The surface that the binder covers is a largely helical patch, edged by loops, on an acyl carrier protein from unclassified Bacillota. The binder is a nanobody (VHH), whose framework carries three variable loops, CDR1, CDR2 and CDR3.

The target sequence, possibly one domain of the protein, is: MKSVIRRSVMIERIRLVFSEATHINEDRLTMESRIKEDLLLDSLTTLELILDLEGEFDIQIHTRELEKLKTFGDVVAIIESKTA

The starting nanobody is: QVQLVESGGGLVQAGGSLRLSCAVSGRDFTIKALGWFRQAPGKEREFVATIRWSNGSTLYADSVKGRFTISRDTAKNMVFLQMNSLKIEDTALYYCAVRVGIELPDGSPLVAPTYWGQGTQVTVSS

Co-folded model of the target and the binder:
């Protein structure tokens, strides 16, 4: 019960930060949404987003991890792994 | 409308240092983030470092962490890349990129575009 609620709140926080940083509507941010191909984010915008997420969740996301982030779901997964 | 001018490139021996500068000028914009990217001949452009303008938070490529430092001068709209302990593999054309916000006359924001400089060459010799 508590872990399901925390995950749901965490995903909502990620979606809000993502939307505020990129100006992409929250309803376009599905677990399958591809950052480059569907959301059309360029490299600098993506890096700015990563800085916002690091600040929001008090985590560090390394550059080699960035290469693995293809979808919004990948962003959720990396933040989950660093806040567990 | 926004112009970027990189400077500070040149030829340096391995183990040496260089400091790159990027000056952002223009009208009716605010800086959101700046980044340094580089491209070696025959390779794809790669991320080097970025800084968030509002709070100075930084992110570095693993290949340069501990050797390069990005910094900003908010009064002059400048960003710097201090490159220490340079290696031959750091040889590349270094680009500054800036993400800006543009405010409409009624005060509402526009989607923030990204601008790129022409690049400054860094060549590291043995």
């Amino acid at each position: 019960m508590k872990s399901v609620i925390r995950r749901s709140v965490m995903i909502e926080r990620i979606r809000l930060v993502f939307s505020e940083a990129t100006h992409i509507n929250e309803d376009r941010l599905t677990m399958e949404s591809r950052i480059k191909e569907d959301l059309l984010l360029d490299s600098l915008t993506t890096l700015e987003l990563i800085l916002d997420l690091e600040g929001e969740f008090d985590i560090q996301i390394h550059t080699r991890e960035l290469e693995k982030l293809k979808t919004f779901g990948d962003v959720v997964a990396i933040i989950e792994s660093k806040t567990a | 409308q926004v112009q970027l001018v990189e400077s500070g490139g040149g030829l340096v021996q391995a183990g040496g240092s260089l400091r790159l500068s990027c000056a952002v000028s223009g009208r009716d914009f605010t800086i959101k983030a700046l980044g340094w990217f580089r491209q070696a001949p025959g390779k794809e452009r790669e991320f080097v470092a970025t800084i968030r303008w509002s709070n100075g938070s930084t992110l570095y490529a693993d290949s340069v962490k501990g050797r390069f430092t990005i910094s900003r001068d908010t009064a002059k709209n400048m960003v710097f890349l201090q490159m220490n302990s340079l290696k031959i593999e750091d040889t590349a054309l270094y680009y500054c990129a800036v993400r800006v916000g543009i405010e409409l006359p009624d005060g509402s924001p526009l989607v923030a575009p990204t601008y790129w400089g022409q690049g400054t060459q860094v060549t590291v010799s043995s």

Numbering runs sequentially along each chain and follows no antibody scheme. All interfaces here are computer models, and all effects on binding are predicted from them rather than measured. In each round a script alters the incumbent, the best design so far. The first incumbent is the starting nanobody, which cannot be placed reliably on the target.

## Round 1: T114K

Binder T114, in CDR3, has no assignable contacts and becomes lysine. Under T114K, the predicted affinity moves downward, and threonine stays. The variant has no reliable placement either, so contacts cannot explain the cost of the longer, charged side chain.

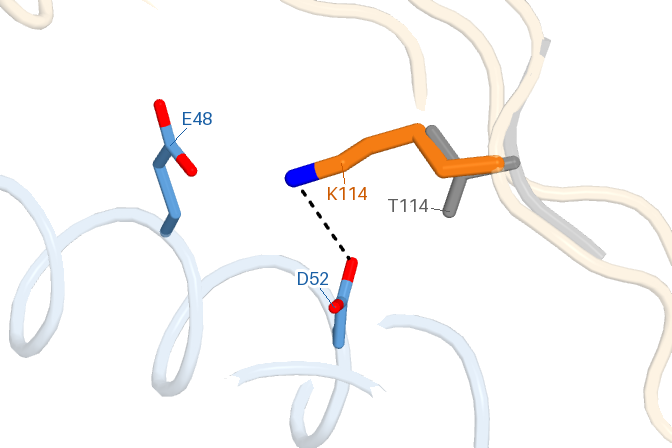
T114K near target E48 and D52, with the old binder laid onto the new pose, the old side chain gray, the new one orange and target residues blue. Here and below, any dashes link polar atoms that lie close in one sampled model; the text follows the consensus of the predictions, so the two can differ.

## Round 2: R99M

Methionine removes the positive charge of binder R99, a CDR3 residue with no defined partners at this stage. The computed binding call for R99M is a loss, and the change is dropped. The charge may matter, but the complex is too uncertain to show how.

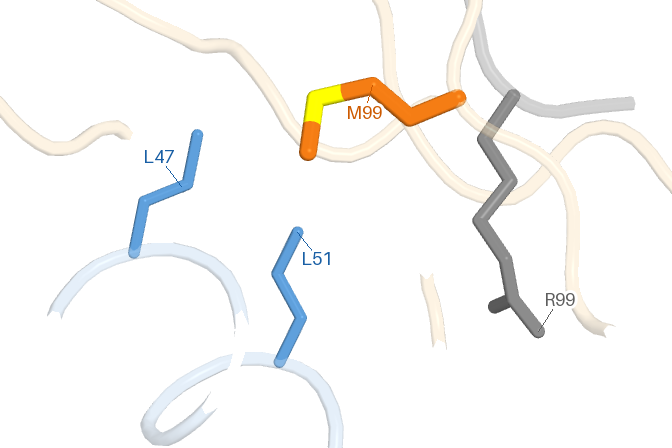
R99M with target L47 and L51, the old binder laid onto the new pose.

## Round 3: L59F

In CDR2, binder L59, whose contacts are unknown, gives way to aromatic phenylalanine. The L59F variant is predicted to hold the target more weakly than the incumbent does. It is set aside, with no dependable structure to suggest a cause.

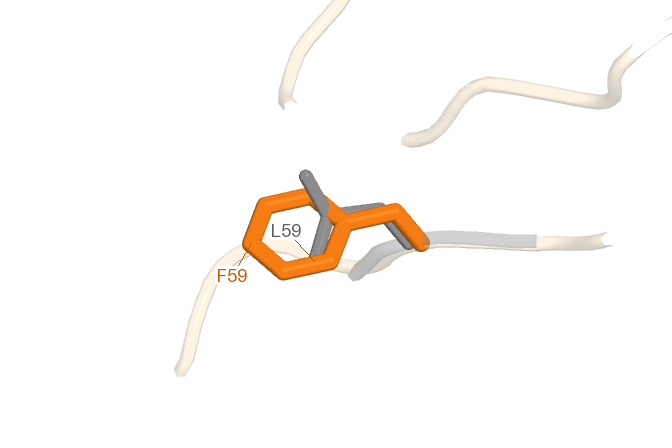
L59F, with the old binder laid onto the new pose and no target residue near enough to draw.

## Round 4: S57I+R99S

Binder S57 in CDR2 becomes isoleucine and R99 becomes serine, neither having established contacts. Under S57I+R99S, the predicted affinity hardly moves, and the incumbent stands. The binding geometry remains unresolved, and the changes could be individually neutral or could offset each other.

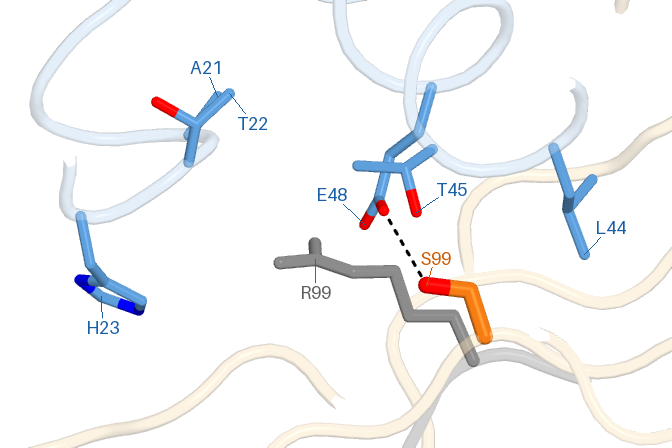
R99S with target A21, T22, H23, L44, T45 and E48.

## Round 5: L59H

Binder L59, still without known partners, is replaced by the more polar histidine. The modelled binding call for L59H is a loss, so leucine remains. Both ring-bearing replacements fare worse than leucine, which may reflect shape, though no trustworthy contacts support that reading.

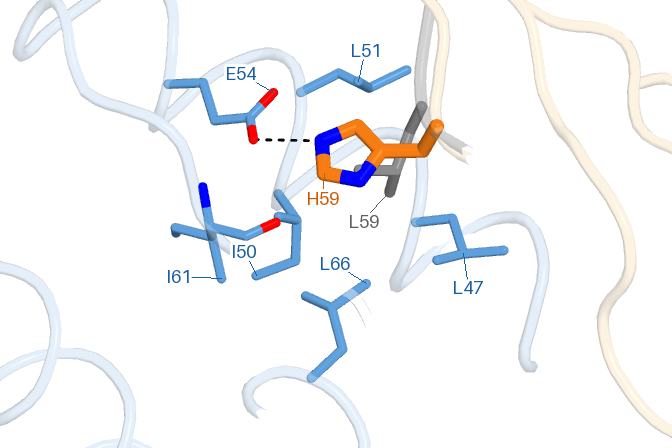
L59H with target L47, I50, L51, E54, I61 and L66.

## Round 6: G35N+R99K

Asparagine replaces binder G35 in CDR1 while lysine replaces R99, again with no earlier contacts to consult. In this variant, the predicted association with the target is weaker than in the incumbent, and neither change is kept. Lysine preserves the positive charge, but with the complex still undefined, its effect cannot be separated from that of the asparagine.

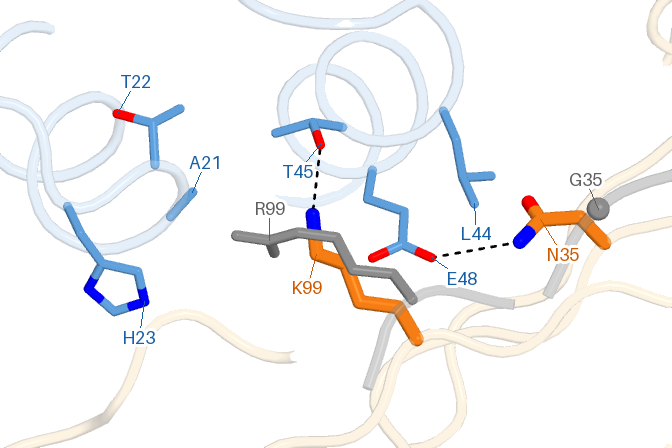
G35N+R99K with target A21, T22, H23, L44, T45 and E48.

## Round 7: A112Y

Binder A112, a small CDR3 residue with no assignable contacts, becomes tyrosine. Under A112Y, the predicted affinity moves upward, and the variant becomes the incumbent. The nanobody now takes a credible position, with Y112 resting against target H23. The broad aromatic ring probably gives the histidine a packing surface that a methyl group cannot supply.

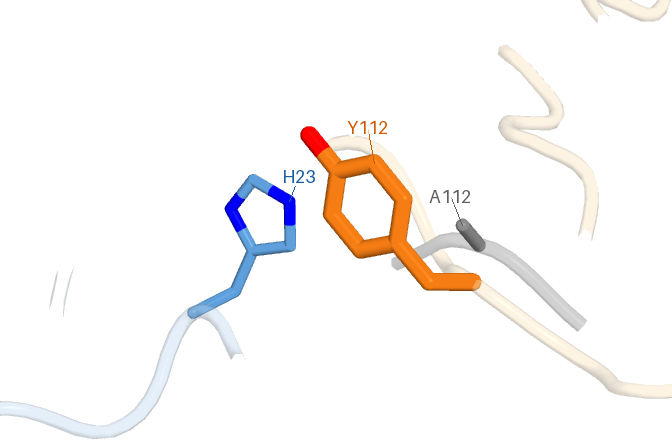
A112Y with target H23.

## Round 8: Y112Q

Glutamine replaces binder Y112, which lies against target H23. The computed binding call for Y112Q is a loss, and tyrosine is retained. The nanobody's position becomes uncertain again, suggesting that a flexible polar chain is a poor substitute for the ring.

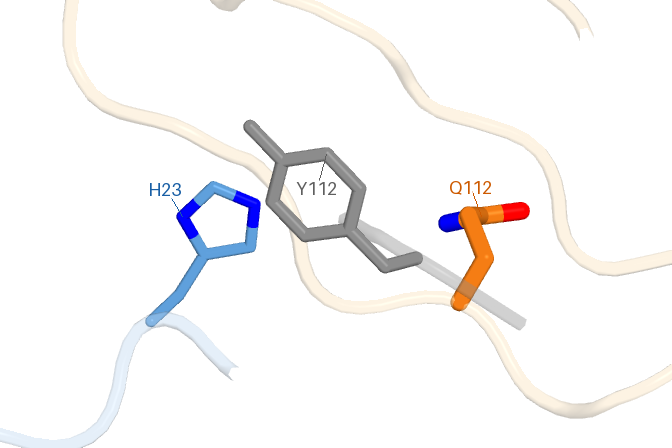
Y112Q with target H23.

## Round 9: A33V

Binder A33 in CDR1, which sits against target E48, grows to valine. In the A33V variant, the predicted bond with the target is far stronger than in the incumbent, and the change is carried forward with A112Y.

V33 keeps the contact with target E48 and also reaches target L44. Elsewhere, binder K32 gains packing and a salt bridge with target E48, and binder T50 meets target L51. The branched side chain plausibly fills a gap beside the leucine and seats the neighbouring binder residues against the helix.

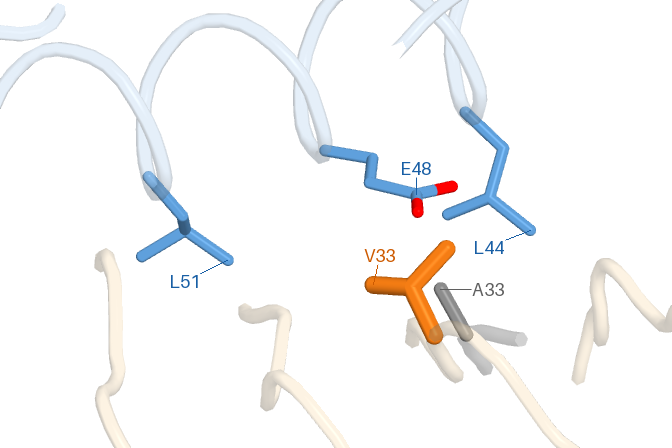
A33V with target L44, E48 and L51.

## Round 10: R52K+S57R

Two CDR2 residues change together. Binder R52, which leans on target E48 and forms salt bridges with target E48 and D52, becomes lysine. Binder S57, which only grazes target L51, becomes arginine. Under R52K+S57R, the predicted affinity rises, and both changes enter the incumbent.

K52 preserves the salt bridges and shifts its packing to target D52. R57 hydrogen-bonds to the backbone of target L51 and lies along target E54, pairing with its charge. Reaching another acidic residue is a plausible source of the gain, but neither change is tested alone.

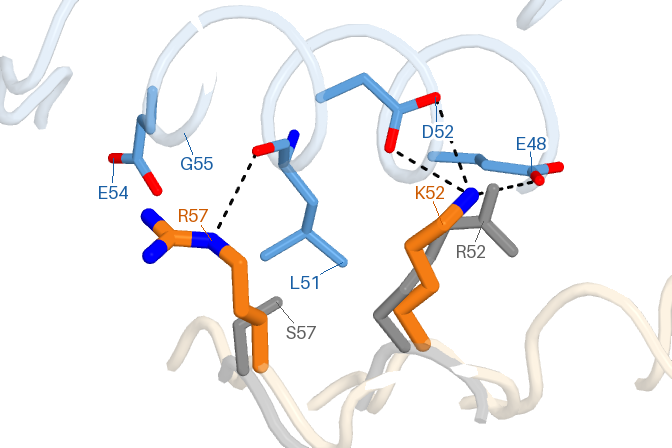
R52K+S57R with target E48, L51, D52, E54 and G55.

## Round 11: L110T+V111I

Binder L110 and V111, CDR3 residues without lasting target contacts, become threonine and isoleucine. The predicted binding call is essentially no change, and the incumbent stays. Neither new side chain engages the target consistently, which probably explains the indifference.

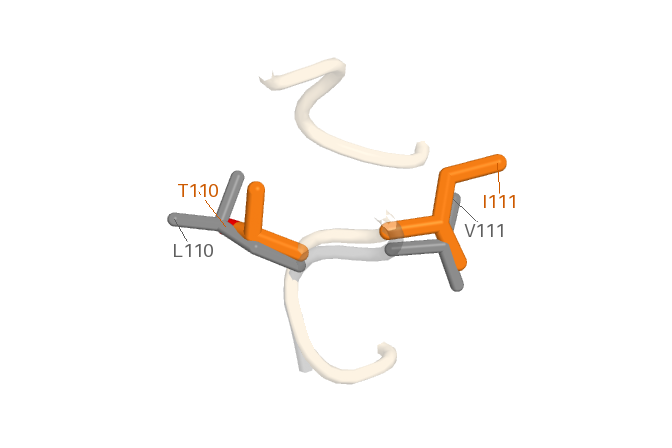
L110T+V111I, with no target residue near enough to draw.

## Round 12: K32R+P113E

Binder K32, packed and charge-paired with target E48, becomes arginine, while P113, a CDR3 residue with no regular target partner, becomes glutamate. The variant is expected to bind about as strongly as the incumbent and is not adopted.

R32 keeps the hold on target E48 and adds a salt bridge to target E20, whereas E113 finds no partner. Binder R57 gains contact with target G55 but loses its backbone hydrogen bond, and binder K52 no longer packs against target D52. These shifts may simply balance.

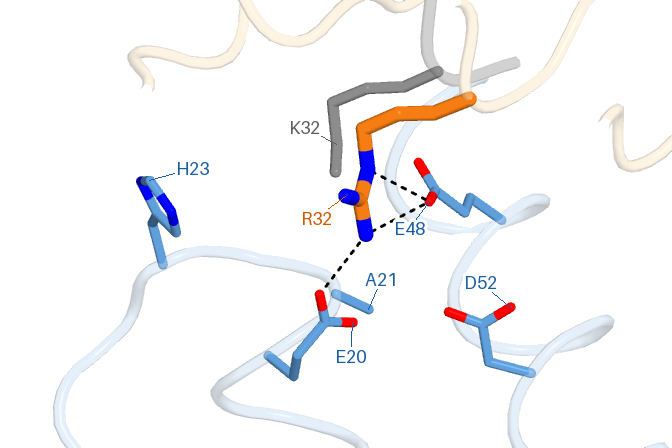
K32R with target E20, A21, H23, E48 and D52.

## Round 13: V98W+Y112N

In CDR3, tryptophan replaces binder V98, which brushes target L44, and asparagine replaces Y112, the partner of target H23. Under V98W+Y112N, the predicted affinity falls steeply, and the pair is rejected.

W98 still only skims target L44, and N112 offers target H23 a hydrogen bond in place of ring packing. Binder K52 loses its packing and R57 its backbone hydrogen bond. Removal of the tyrosine probably contributes, as in round 8, but the bulk of tryptophan may also disturb the loop.

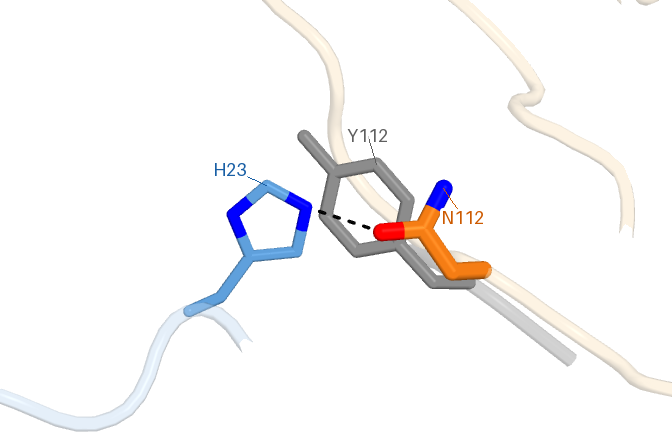
Y112N with target H23.

## Round 14: L34A

Binder L34 in CDR1, in marginal contact with target L44, is shortened to alanine. The computed binding call for L34A is no appreciable change, and leucine stays. A34 is just as marginal, suggesting that this side chain adds little to the interface. Nearby, binder T50 picks up target L47 and binder R57 picks up target G55, while binder K52 gives up its packing.

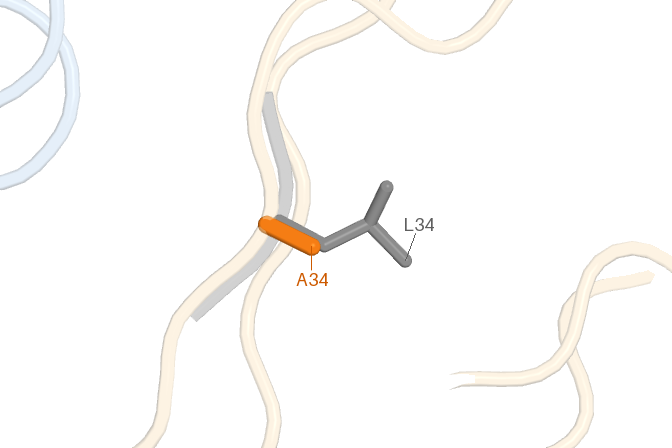
L34A, with no target residue close enough to show.

## Round 15: R99G

In the incumbent, binder R99 lies across target L44 and T45, hydrogen-bonds to target T45 and the backbone of target A21, and forms a salt bridge with target E48. Glycine now takes its place. In the R99G variant, the predicted bond with the target is far weaker than in the incumbent, so arginine remains.

The nanobody can no longer be placed with confidence. The likely cause is the loss of a side chain that ties two helical stretches of the target to CDR3, perhaps compounded by the flexibility of glycine. Serine is tolerated here in round 4, but alongside S57I and in a design with no settled interface to lose.

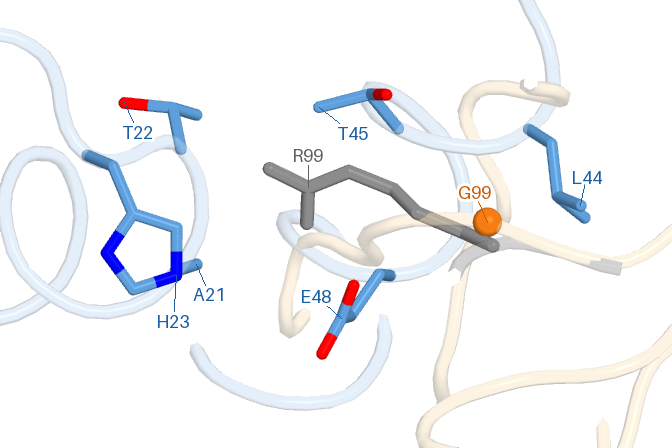
R99G laid onto the earlier design's pose, with target A21, T22, H23, L44, T45 and E48.

## Round 16: K32R+G101S

Arginine again replaces binder K32, the partner of target E48, and serine replaces G101, a CDR3 residue without persistent target contact. Under K32R+G101S, the modelled affinity stays about level, and the incumbent is kept.

R32 retains the interactions with target E48 and hydrogen-bonds to the backbone of target E20, while S101 stays unengaged. Binder K52 moves its packing from target D52 to L51, and binder R57 loses its backbone hydrogen bond. Binder V111 takes over from Y112 against target H23, which may explain why losing that ring contact carries no evident cost.

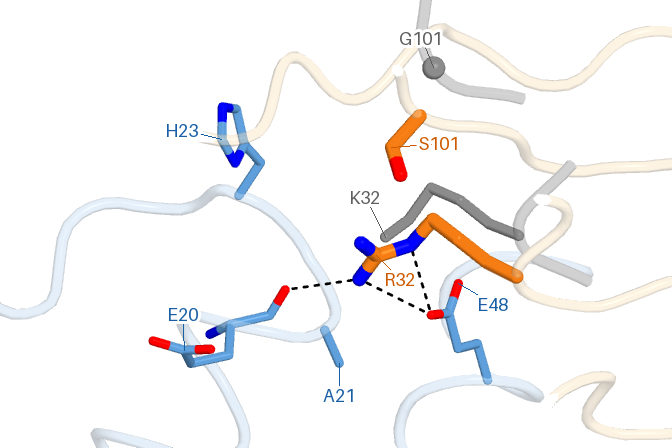
K32R+G101S with target E20, A21, H23 and E48.

## Round 17: K32R+E103P

The same change at binder K32, beside target E48, is paired with proline at E103, a CDR3 position that makes no stable target contact. The predicted binding call for K32R+E103P is little or no change, and neither is carried forward.

R32 reproduces the packing and salt bridge of lysine, and P103 gains no partner. Binder R99 and Y112 add hydrogen bonds to target H23, and binder T50 touches target L47. The contacts do not explain why these additions bring no benefit.

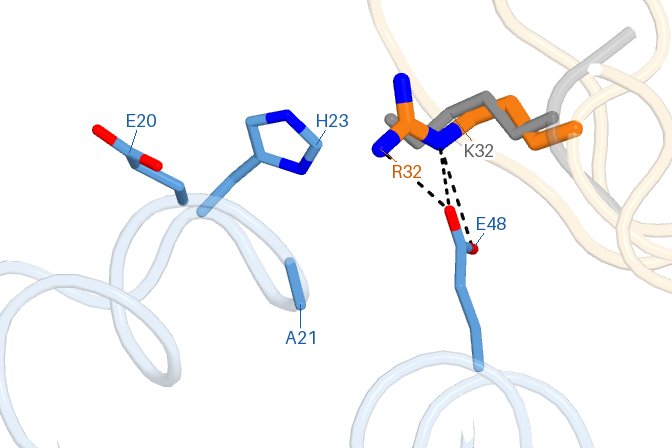
K32R with target E20, A21, H23 and E48.

## Round 18: L110T

Binder L110, which has no sustained contact with the target, becomes threonine on its own. In the L110T variant, predicted binding is about as strong as in the incumbent, which is retained. T110 is likewise unengaged, consistent with round 11 and with a position outside the working interface.

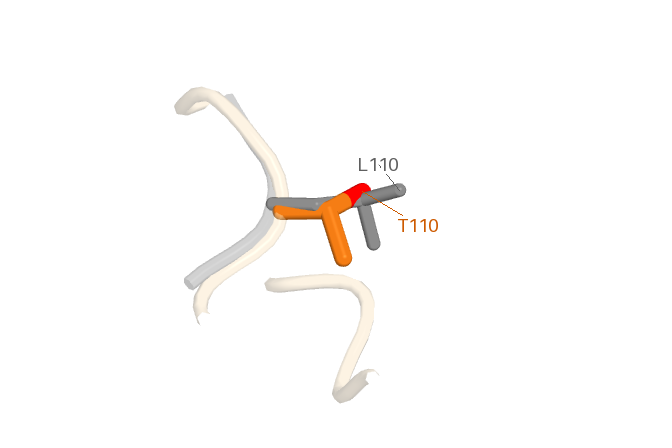
L110T, with no target residue within drawing range.

## The resulting interface

The best design overall is the incumbent from round 10, A33V+R52K+S57R+A112Y. It is predicted to bind far better than the starting nanobody, and its interface is modelled with confidence.

Its sequence is: QVQLVESGGGLVQAGGSLRLSCAVSGRDFTIKVLGWFRQAPGKEREFVATIKWSNGRTLYADSVKGRFTISRDTAKNMVFLQMNSLKIEDTALYYCAVRVGIELPDGSPLVYPTYWGQGTQVTVSS

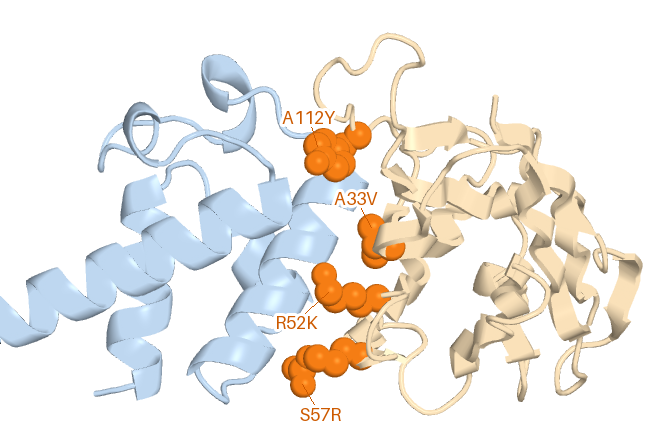
The whole final complex, with the target pale blue, the binder pale orange and side chains that differ from the start as orange spheres.

The predictions favor a binder that covers the target's leucines L44, L47 and L51 while meeting the surrounding acidic residues with positive charge. Target E48 is the hub, forming salt bridges with binder K32, K52 and R99. Arginine is the favored residue at binder position 99, where it combines packing, hydrogen bonding and charge, whereas position 32 appears to accept lysine or arginine. Binder K52 and R57, supported only as a pair, cover target D52 and E54. Their salt bridges look more important than their finer contacts, which come and go among equally rated variants.

For packing, the predictions favor a small branched hydrophobe at binder position 33, against target L44 and E48, and tyrosine at position 112, beside target H23. Binder T50 covers target L51, framework F37 rests on target S43, L44 and L47, and framework F47 also meets target L47. Binder D62 pairs with target R64, although none of these four binder positions is varied. Binder T114 hydrogen-bonds to target D42 and touches target L44, a setting that seems to suit a short polar residue.

The predictions argue against stripping the side chain from binder R99, exchanging the ring of Y112 for a polar amide, putting lysine at 114, or placing phenylalanine or histidine at 59. The changes tried at binder positions 34, 101, 103, 110, 111 and 113 bring no evident predicted gain. What the models reward is close packing on the target's leucines and histidine, with basic side chains placed where they can reach its carboxylates.